# Design review: a nanobody against a STAS/SEC14 domain-containing protein

The target was a STAS/SEC14 domain-containing protein from Cystobacterineae.

Target sequence: MAGQPLYTSDHIDIRHEADEGWLYVDWKGYQSVEMVKAGCEEMLRQLTRLGLAKVLNDNTHVTGIWVGAAAWLASSWFPRMRNAGMRHFAWIQSPARLSYVSATTTVQQMDPEMAVLFDDAEAARAWLRAQP

Starting nanobody, numbered sequentially along the chain: QWQLVESGGGLVQAGGSLRLSCTASGFTFSIYDVGWYRQTAGNEREWVAFIFRKGSIVYADSVKGRFTISRDNAKNTVYLQMNSLKPEDTAVYYCAAFLFPGGYLRAYWGQGTPVTVSS

Here is the predicted structure of the unmutated complex.
């Protein structure tokens, strides 16, 4: 069963994959710093509302450079997600070079266990399932 | 045992140049994506430049046109040529190598090489 849609827009879709017990986030196309921040605030709202501890964040279709959001993500948004109950964040990387650099730069500014980056969607799903 | 060693840092006058080197031992650099980062008193590591294993290159806007990253796989070394240096380029410069063994990211860091640009 496809996940329950929670939020749909031009640049981000958020679904509850209830059978897996996680928030699935599909970022679509070009992302600016402002678009990243807006999508991230919606993720926090949905995670908080549903009380979920697991997020599968999918950047497979993302383009653009948003490295300007890295400090905000590392120092503000990720701590707020954890405070809201998030315990495991699996991050599937974009093949687009600038988006890959943006995600890689973000994780280097925070605790290594805050988010785990993957270049393979099945590896990300398997890892996330294995978490408590 | 793996190791990344940065070298070539030092004190230089504004407008000057330095060439940083990052040499890998214990693993083959050619299969890794490699980045240069820098860290100032603000405690955040700032991305500077990135060279992918297939040879494509990206730069941060703050260094475009002044810095050049290159790779010499025969010497297992990545370079950062820094020209037209400014006092705001003062930082400890780190080399990092990235790979996805088993599908998830592994990062390897050097110890850093300090660069001071005096006005």
């Amino acid at each position: 069963m496809a996940g329950q849609p929670l939020y749909t827009s031009d640049h981000i879709d958020i679904r509850h994959e209830a059978d897996e017990g996680w928030l699935y986030v599909d970022w679509k196309g070009y992302q600016s710093v402002e678009m990243v921040k807006a999508g991230c605030e919606e993720m926090l709202r949905q995670l908080t509302r549903l009380g979920l501890a697991k997020v599968l964040n999918d950047n497979t279709h993302v383009t653009g450079i948003w490295v300007g959001a890295a400090a905000w993500l590392a120092s503000s948004w990720f701590p707020r997600m954890r405070n809201a109950g998030m315990r495991h964040f699996a991050w599937i990387q974009s093949p687009a070079r600038l988006s890959y650099v943006s995600a890689t730069t973000t994780v280097q500014q925070m605790d290594p266990e805050m988010a785990v980056l993957f270049d393979d969607a099945e590896a990300a799903r398997a890892w996330l399932r294995a978490q408590p | 045992q793996w190791q990344l060693v940065e070298s070539g840092g030092g004190l230089v006058q504004a407008g000057g140049s330095l060439r940083l080197s990052c040499t890998a031992s214990g693993f083959t650099f050619s299969i890794y994506d490699v980045g240069w980062y820098r860290q100032t008193a603000g405690n955040e590591r700032e991305w500077v430049a990135f060279i992918f294993r297939k040879g494509s290159i990206v730069y941060a806007d703050s260094v475009k046109g002044r810095f050049t990253i290159s790779r010499d796989n025969a010497k297992n070394t990545v370079y950062l040529q820094m020209n037209s240096l400014k006092p705001e380029d003062t930082a400890v410069y780190y080399c990092a190598a990235f790979l996805f063994p088993g599908g998830y990211l592994r990062a390897y860091w050097g110890q850093g090489t300090p660069v001071t640009v005096s006005s």

Every structure and binding outcome described here was predicted by computation, and none was measured.

## 1. F98H

The first change replaced the binder's F98, a CDR3 residue that lay against T104 and Q108 on a target helix. Predicted affinity decreased, and the starting design remained the parent. The variant could not be placed reliably on the target. Histidine is smaller and more polar than phenylalanine and may have covered this surface less well.

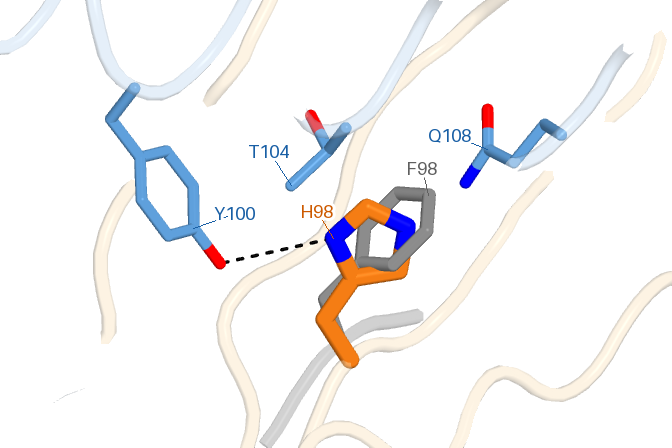
F98H near target Y100, T104 and Q108, with the old side chain in gray, the new one in orange and target residues in blue. Each close-up shows one of several predicted models, with close polar atoms joined by dashes; some don't hold up in repeat predictions, and the text doesn't count them.

## 2. D33W

In the binder's CDR1, D33 formed a hydrogen bond with target Y100. With tryptophan there, predicted affinity decreased and the change was dropped. No dependable binding geometry emerged, but an indole cannot accept a hydrogen bond as a carboxylate does, and its bulk may have crowded the tyrosine.

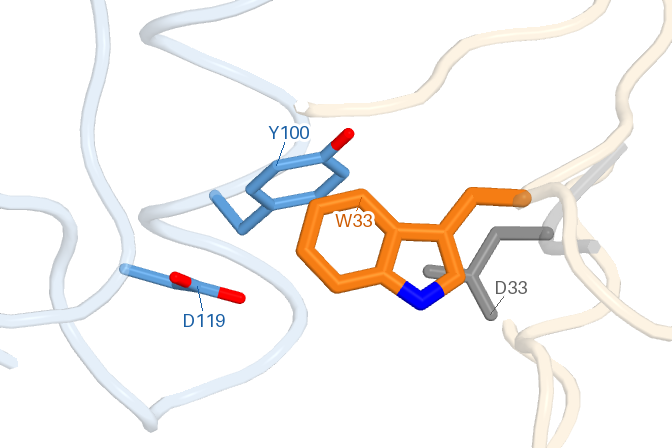
D33W with target Y100 and D119.

## 3. P101E

Binder P101, in CDR3, had no consistent contact with the target. Glutamate increased predicted affinity, and this design became the parent.

E101 made no lasting contact either, but others shifted. Binder Y37 moved its hydrogen bond from target T105 to T104 and met Q108, binder F100 reached target P95, and binder F52 and S56 lost target R97. Removing proline's backbone constraint may have let the loop settle differently, though the contacts gave no direct explanation.

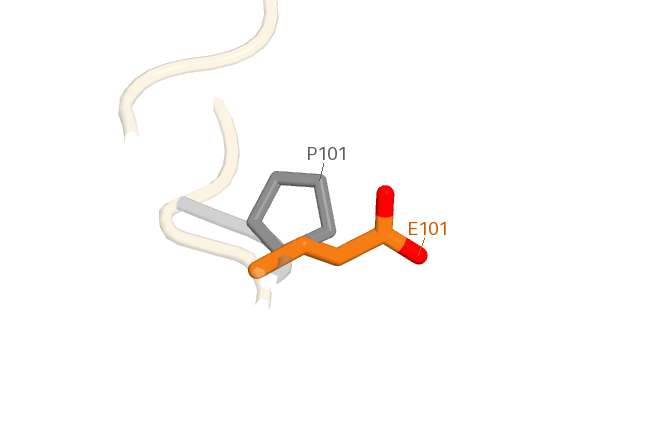
P101E, with no target residue near enough to be drawn.

## 4. I57T+F98Q+Y104R

Among these binder residues, I57 in CDR2 had no regular partner, while in CDR3 F98 touched target T104 and Y104 covered target V116, F118 and W127. Predicted affinity decreased sharply, so the parent was kept. The modelled complex was too uncertain to interpret. Losing the F98 ring was a plausible contributor, given design 1, but the three effects could not be separated.

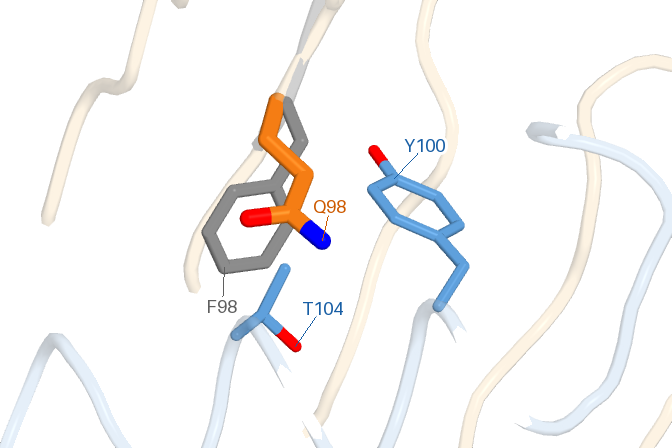
F98Q, superimposed on the parent's pose, with target Y100 and T104.

## 5. F52L

The binder's F52, in CDR2, rested against target P95, A96, Y100 and V101. Changing it to leucine decreased predicted affinity, and phenylalanine stayed. L52 kept target Y100 and picked up L98 but lost the other partners, suggesting that a broad, flat ring spanned the start of this helix better than a branched side chain.

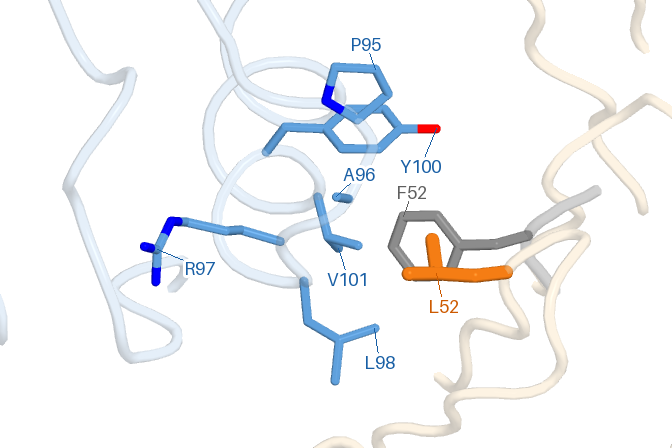
F52L among target P95, A96, R97, L98, Y100 and V101.

## 6. F50K+F98N

This design replaced two binder phenylalanines: F50 in CDR2, which touched target Y100 and V101, and F98, which touched target T104. A large decrease in predicted affinity followed, and neither change was kept. The binder had no reliable placement. Polar groups probably substituted poorly for rings lying on the helix, although each change's share was unknown.

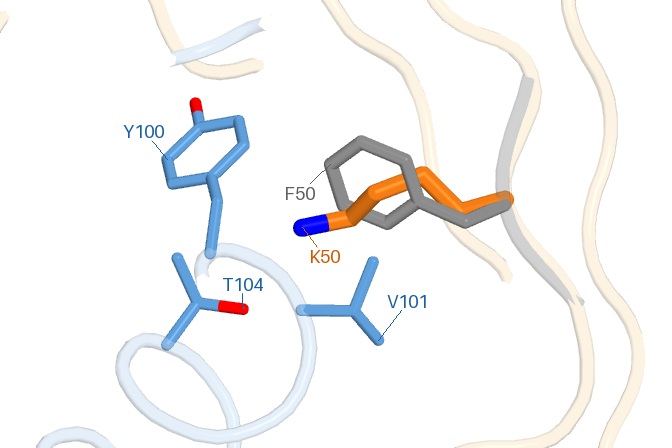
F50K, overlaid on the parent's pose, with target Y100, V101 and T104.

## 7. G103R

G103 in the binder's CDR3 shared a main-chain hydrogen bond with target D119. Arginine decreased predicted affinity greatly and was not carried forward. The prediction gave no trustworthy contacts. Glycine permits backbone angles and close approaches that other residues do not, and the loop may have needed that freedom to reach the target backbone.

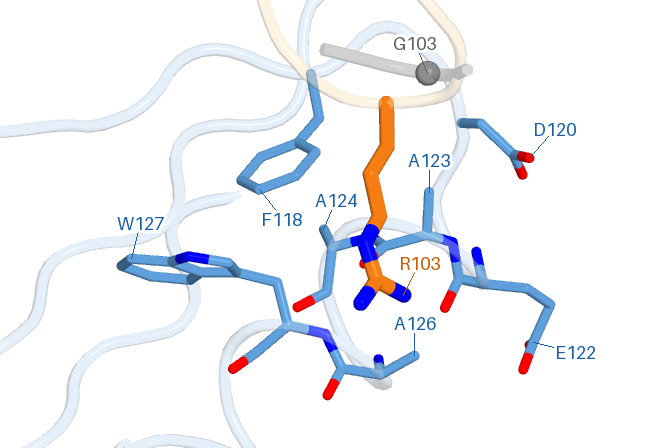
G103R, placed on the parent's pose, with target F118, D120, E122, A123, A124, A126 and W127.

## 8. I57T+Y104V

Binder I57 had no stable target contact, whereas binder Y104 lay across target V116, F118 and W127. Predicted affinity increased, and both changes entered the parent.

T57 stayed out of contact, and V104 touched only target F118, so added contacts did not explain the gain. Both new residues are beta-branched and favor an extended backbone, which might have helped, but neither was tested alone.

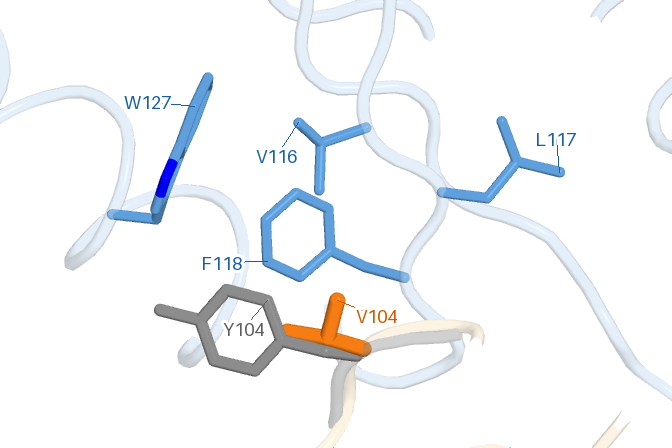
Y104V with target V116, L117, F118 and W127.

## 9. K54D

This change reversed the charge of binder K54, a CDR2 residue without a consistent target partner. The result was an increase in predicted affinity and a new parent.

D54 formed a salt bridge with target R97, and binder F52 and S56 regained their contacts with that arginine. Swapping likely repulsion for attraction probably accounted for the gain. Farther away, binder R45 exchanged a backbone hydrogen bond to target Q108 for a side-chain one, while binder Y37 lost its bond to target T104 and binder E44 left target Q109.

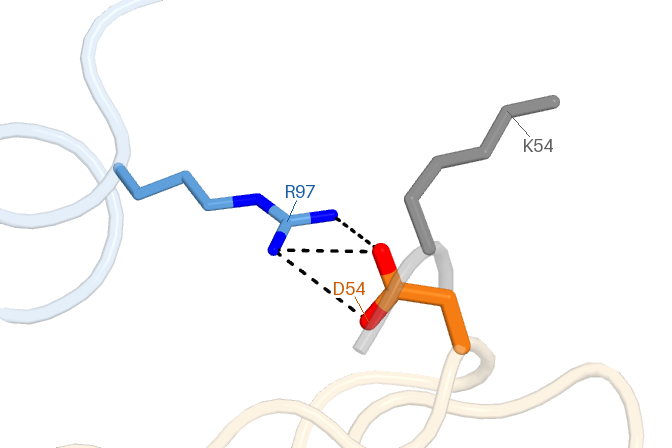
K54D beside target R97.

## 10. F50V+F52Y+G103K

In the parent, F50 and F52 both touched target Y100 and V101, F52 also met target R97, and G103 bonded to the backbone of target D119. Predicted affinity decreased steeply, and all three changes were discarded. No convincing complex was obtained. The loss of glycine could have sufficed, as in design 7, leaving the effects of the CDR2 changes unresolved.

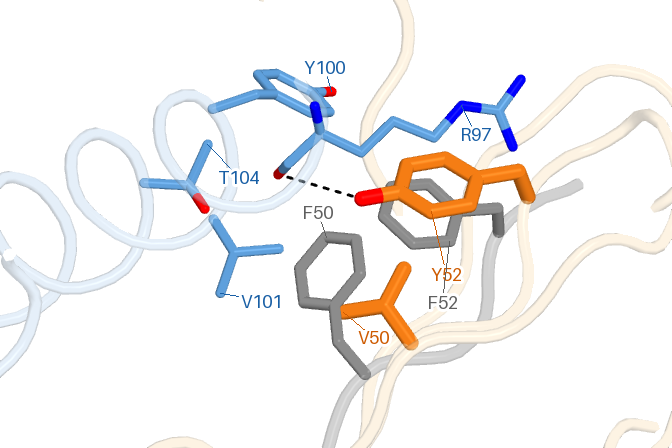
F50V+F52Y with target R97, Y100, V101 and T104.

## 11. F50N

Here binder F50, which covered target Y100 and V101, was changed alone. Asparagine brought a large decrease in predicted affinity, and the parent stood.

N50 reached only target V101. Binder D33 stopped packing against target Y100, and target Q108 lost its contact with binder F98 and its hydrogen bond with binder R45. New packing by the framework's E44 and R45 apparently did not compensate. The phenyl ring probably both buried hydrophobic surface and helped seat its neighbors.

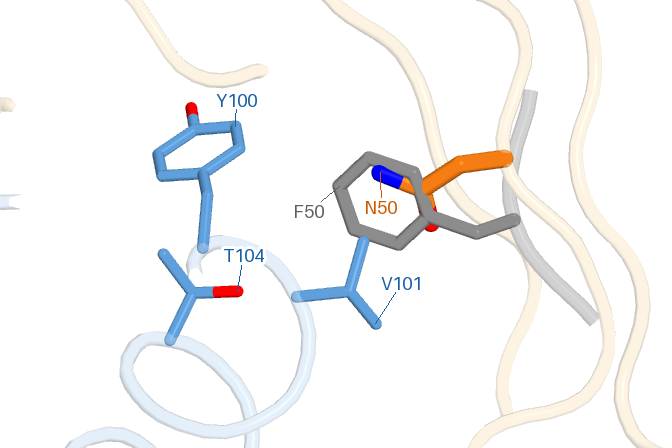
F50N with target Y100, V101 and T104.

## 12. F50W+D54S

Binder F50 sat on target Y100 and V101, and binder D54 paired with target R97. Changing both decreased predicted affinity markedly, so neither change was retained.

W50 kept the old partners and added target T104, while S54 only grazed target R97. Binder Y37 gained a hydrogen bond, but binder D33, E44 and R45 each lost an interaction. The missing salt bridge, displacement by the larger ring, or both could have been responsible.

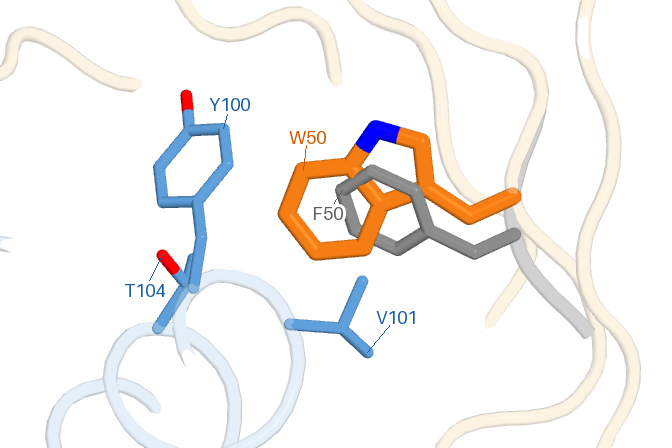
F50W with target Y100, V101 and T104.

## 13. F100N

The binder's F100, in CDR3, nestled among target Q93, Y100, F118 and D119. Predicted affinity decreased strongly with asparagine, and the parent was unchanged. N100 hydrogen-bonded to the backbone of target L117, but the ring's packing disappeared. Binder G103 also lost its bond to target D119, and binder V104 left target F118, suggesting that the ring had anchored the loop.

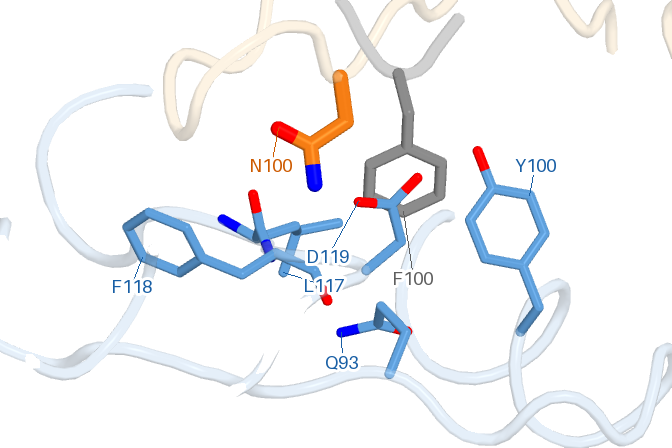
F100N with target Q93, Y100, L117, F118 and D119.

## 14. F100H

The same binder phenylalanine, surrounded by target Q93, Y100, F118 and D119, was next changed to histidine. The decrease in predicted affinity was again large, and F100 stayed.

H100 hydrogen-bonded to target Q93 and touched D119 but missed both target aromatics. Binder D33 lost packing against target Y100, as did binder F52 against target V101. With either polar replacement, a new hydrogen bond seemed a poor exchange for hydrophobic burial.

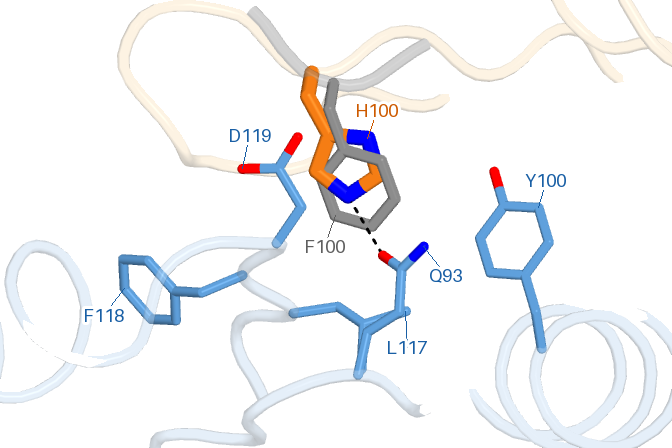
F100H with target Q93, Y100, L117, F118 and D119.

## 15. F50P+F52V+S56N

All three changes fell in the binder's CDR2, where F50 and F52 together covered target R97, Y100 and V101, and S56 hydrogen-bonded to target R97. Predicted affinity decreased sharply, and the design was set aside. Its position on the target was uncertain. Removing both rings was probably costly, in line with designs 5 and 11, and proline may also have distorted the binder's strand.

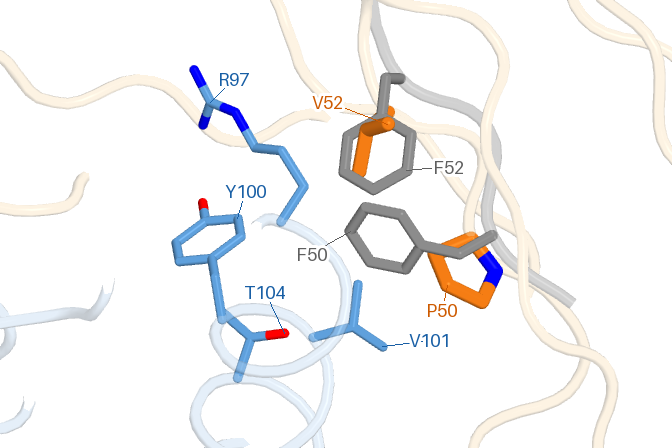
F50P+F52V with target R97, Y100, V101 and T104.

## 16. F50R+F52Y+G103F

This design altered the binder's two CDR2 rings over target Y100 and V101, along with the glycine bonded to target D119. It showed a large decrease in predicted affinity and did not replace the parent. Without a credible bound structure, the cause stayed open, although single changes at binder positions 50 and 103 had each been very costly.

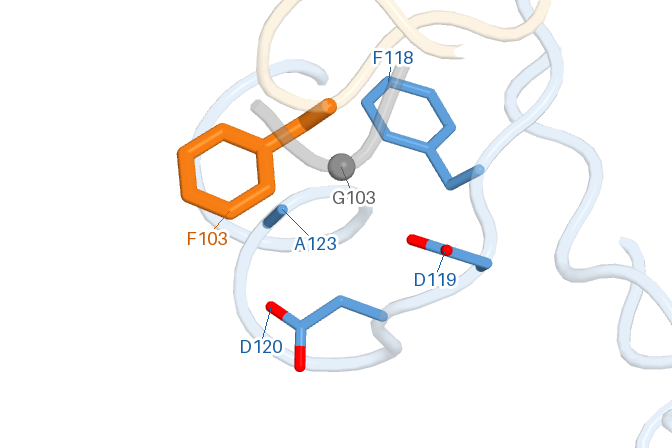
G103F, set onto the parent's pose, with target F118, D119, D120 and A123.

## 17. S30R+S56G+L99A

Binder S30 in CDR1 and L99 in CDR3 had no persistent target contacts, while S56 in CDR2 hydrogen-bonded to target R97. Together the changes increased predicted affinity, and all three were carried forward.

R30 and A99 found no steady partners, and G56 only brushed target R97, so the contacts did not explain the increase. An effect on loop shape was possible, but no single change could be credited.

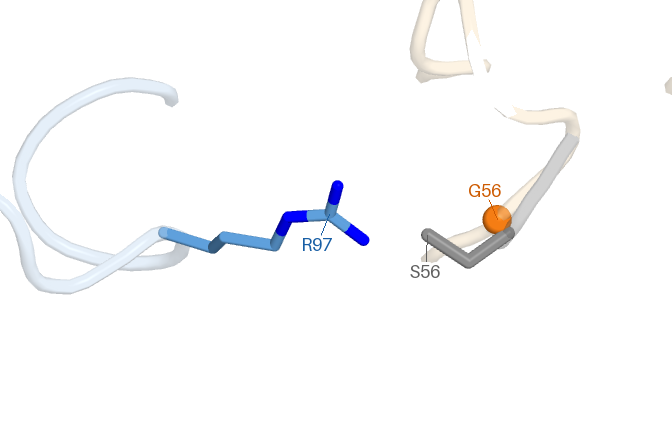
S56G beside target R97.

## 18. D33A+D54E

Binder D33 hydrogen-bonded to and packed against target Y100, and binder D54 held the salt bridge to target R97. Predicted affinity decreased greatly, and the parent was retained.

A33 scarcely reached target Y100, and E54 made no lasting contact despite keeping the charge. Binder F100 gained packing against target L117, as did binder L105 against target Y100. The two lost polar interactions probably outweighed those additions, though their separate costs were unknown.

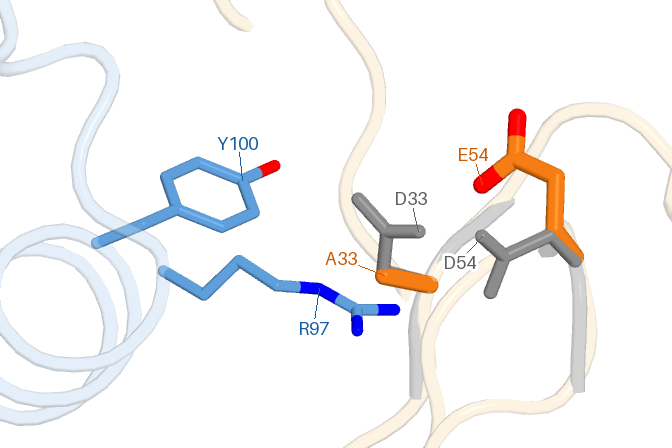
D33A+D54E with target R97 and Y100.

## The final design and what the target favored

Design 17 was the best overall, with a large increase in predicted affinity over the start and a confidently modelled interface. It carried S30R+K54D+S56G+I57T+L99A+P101E+Y104V.

Final sequence: QWQLVESGGGLVQAGGSLRLSCTASGFTFRIYDVGWYRQTAGNEREWVAFIFRDGGTVYADSVKGRFTISRDNAKNTVYLQMNSLKPEDTAVYYCAAFAFEGGVLRAYWGQGTPVTVSS

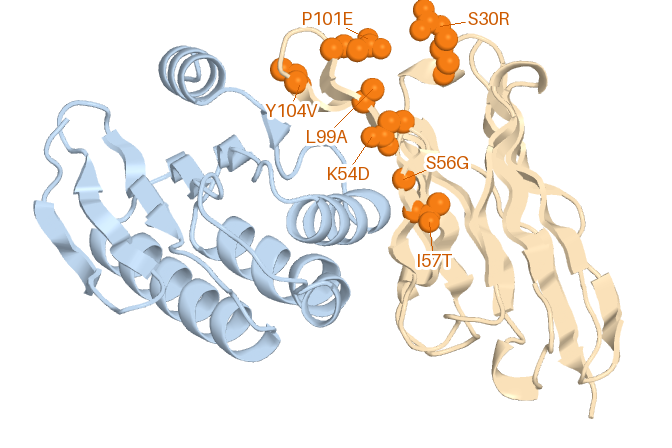
The final complex, with the target in pale blue, the binder in pale orange and side chains that differ from the start as orange spheres.

The predictions favored phenylalanine at binder positions 50, 52 and 98, along the target helix from R97 to Q108, and at position 100, where it bridged target Y100 and F118. They also favored aspartate at binder positions 33 and 54, facing target Y100 and R97 respectively. In CDR3, G103 and L105 paired with the backbone of target D119 and L117, and valine sufficed at binder position 104. The binder's Y37, E44, R45, W47 and V58 completed the interface but, like L105, were never varied.

The predictions disfavored smaller or polar replacements for the four phenylalanines, a bulky residue at binder position 33 or 103, and a positive charge facing target R97. Even the conservative F50W and D54E warranted caution, although each was tested only alongside another change. Every increase in predicted affinity came from changes around the edge of the interface that left the binder's four phenylalanines, D33 and G103 in place.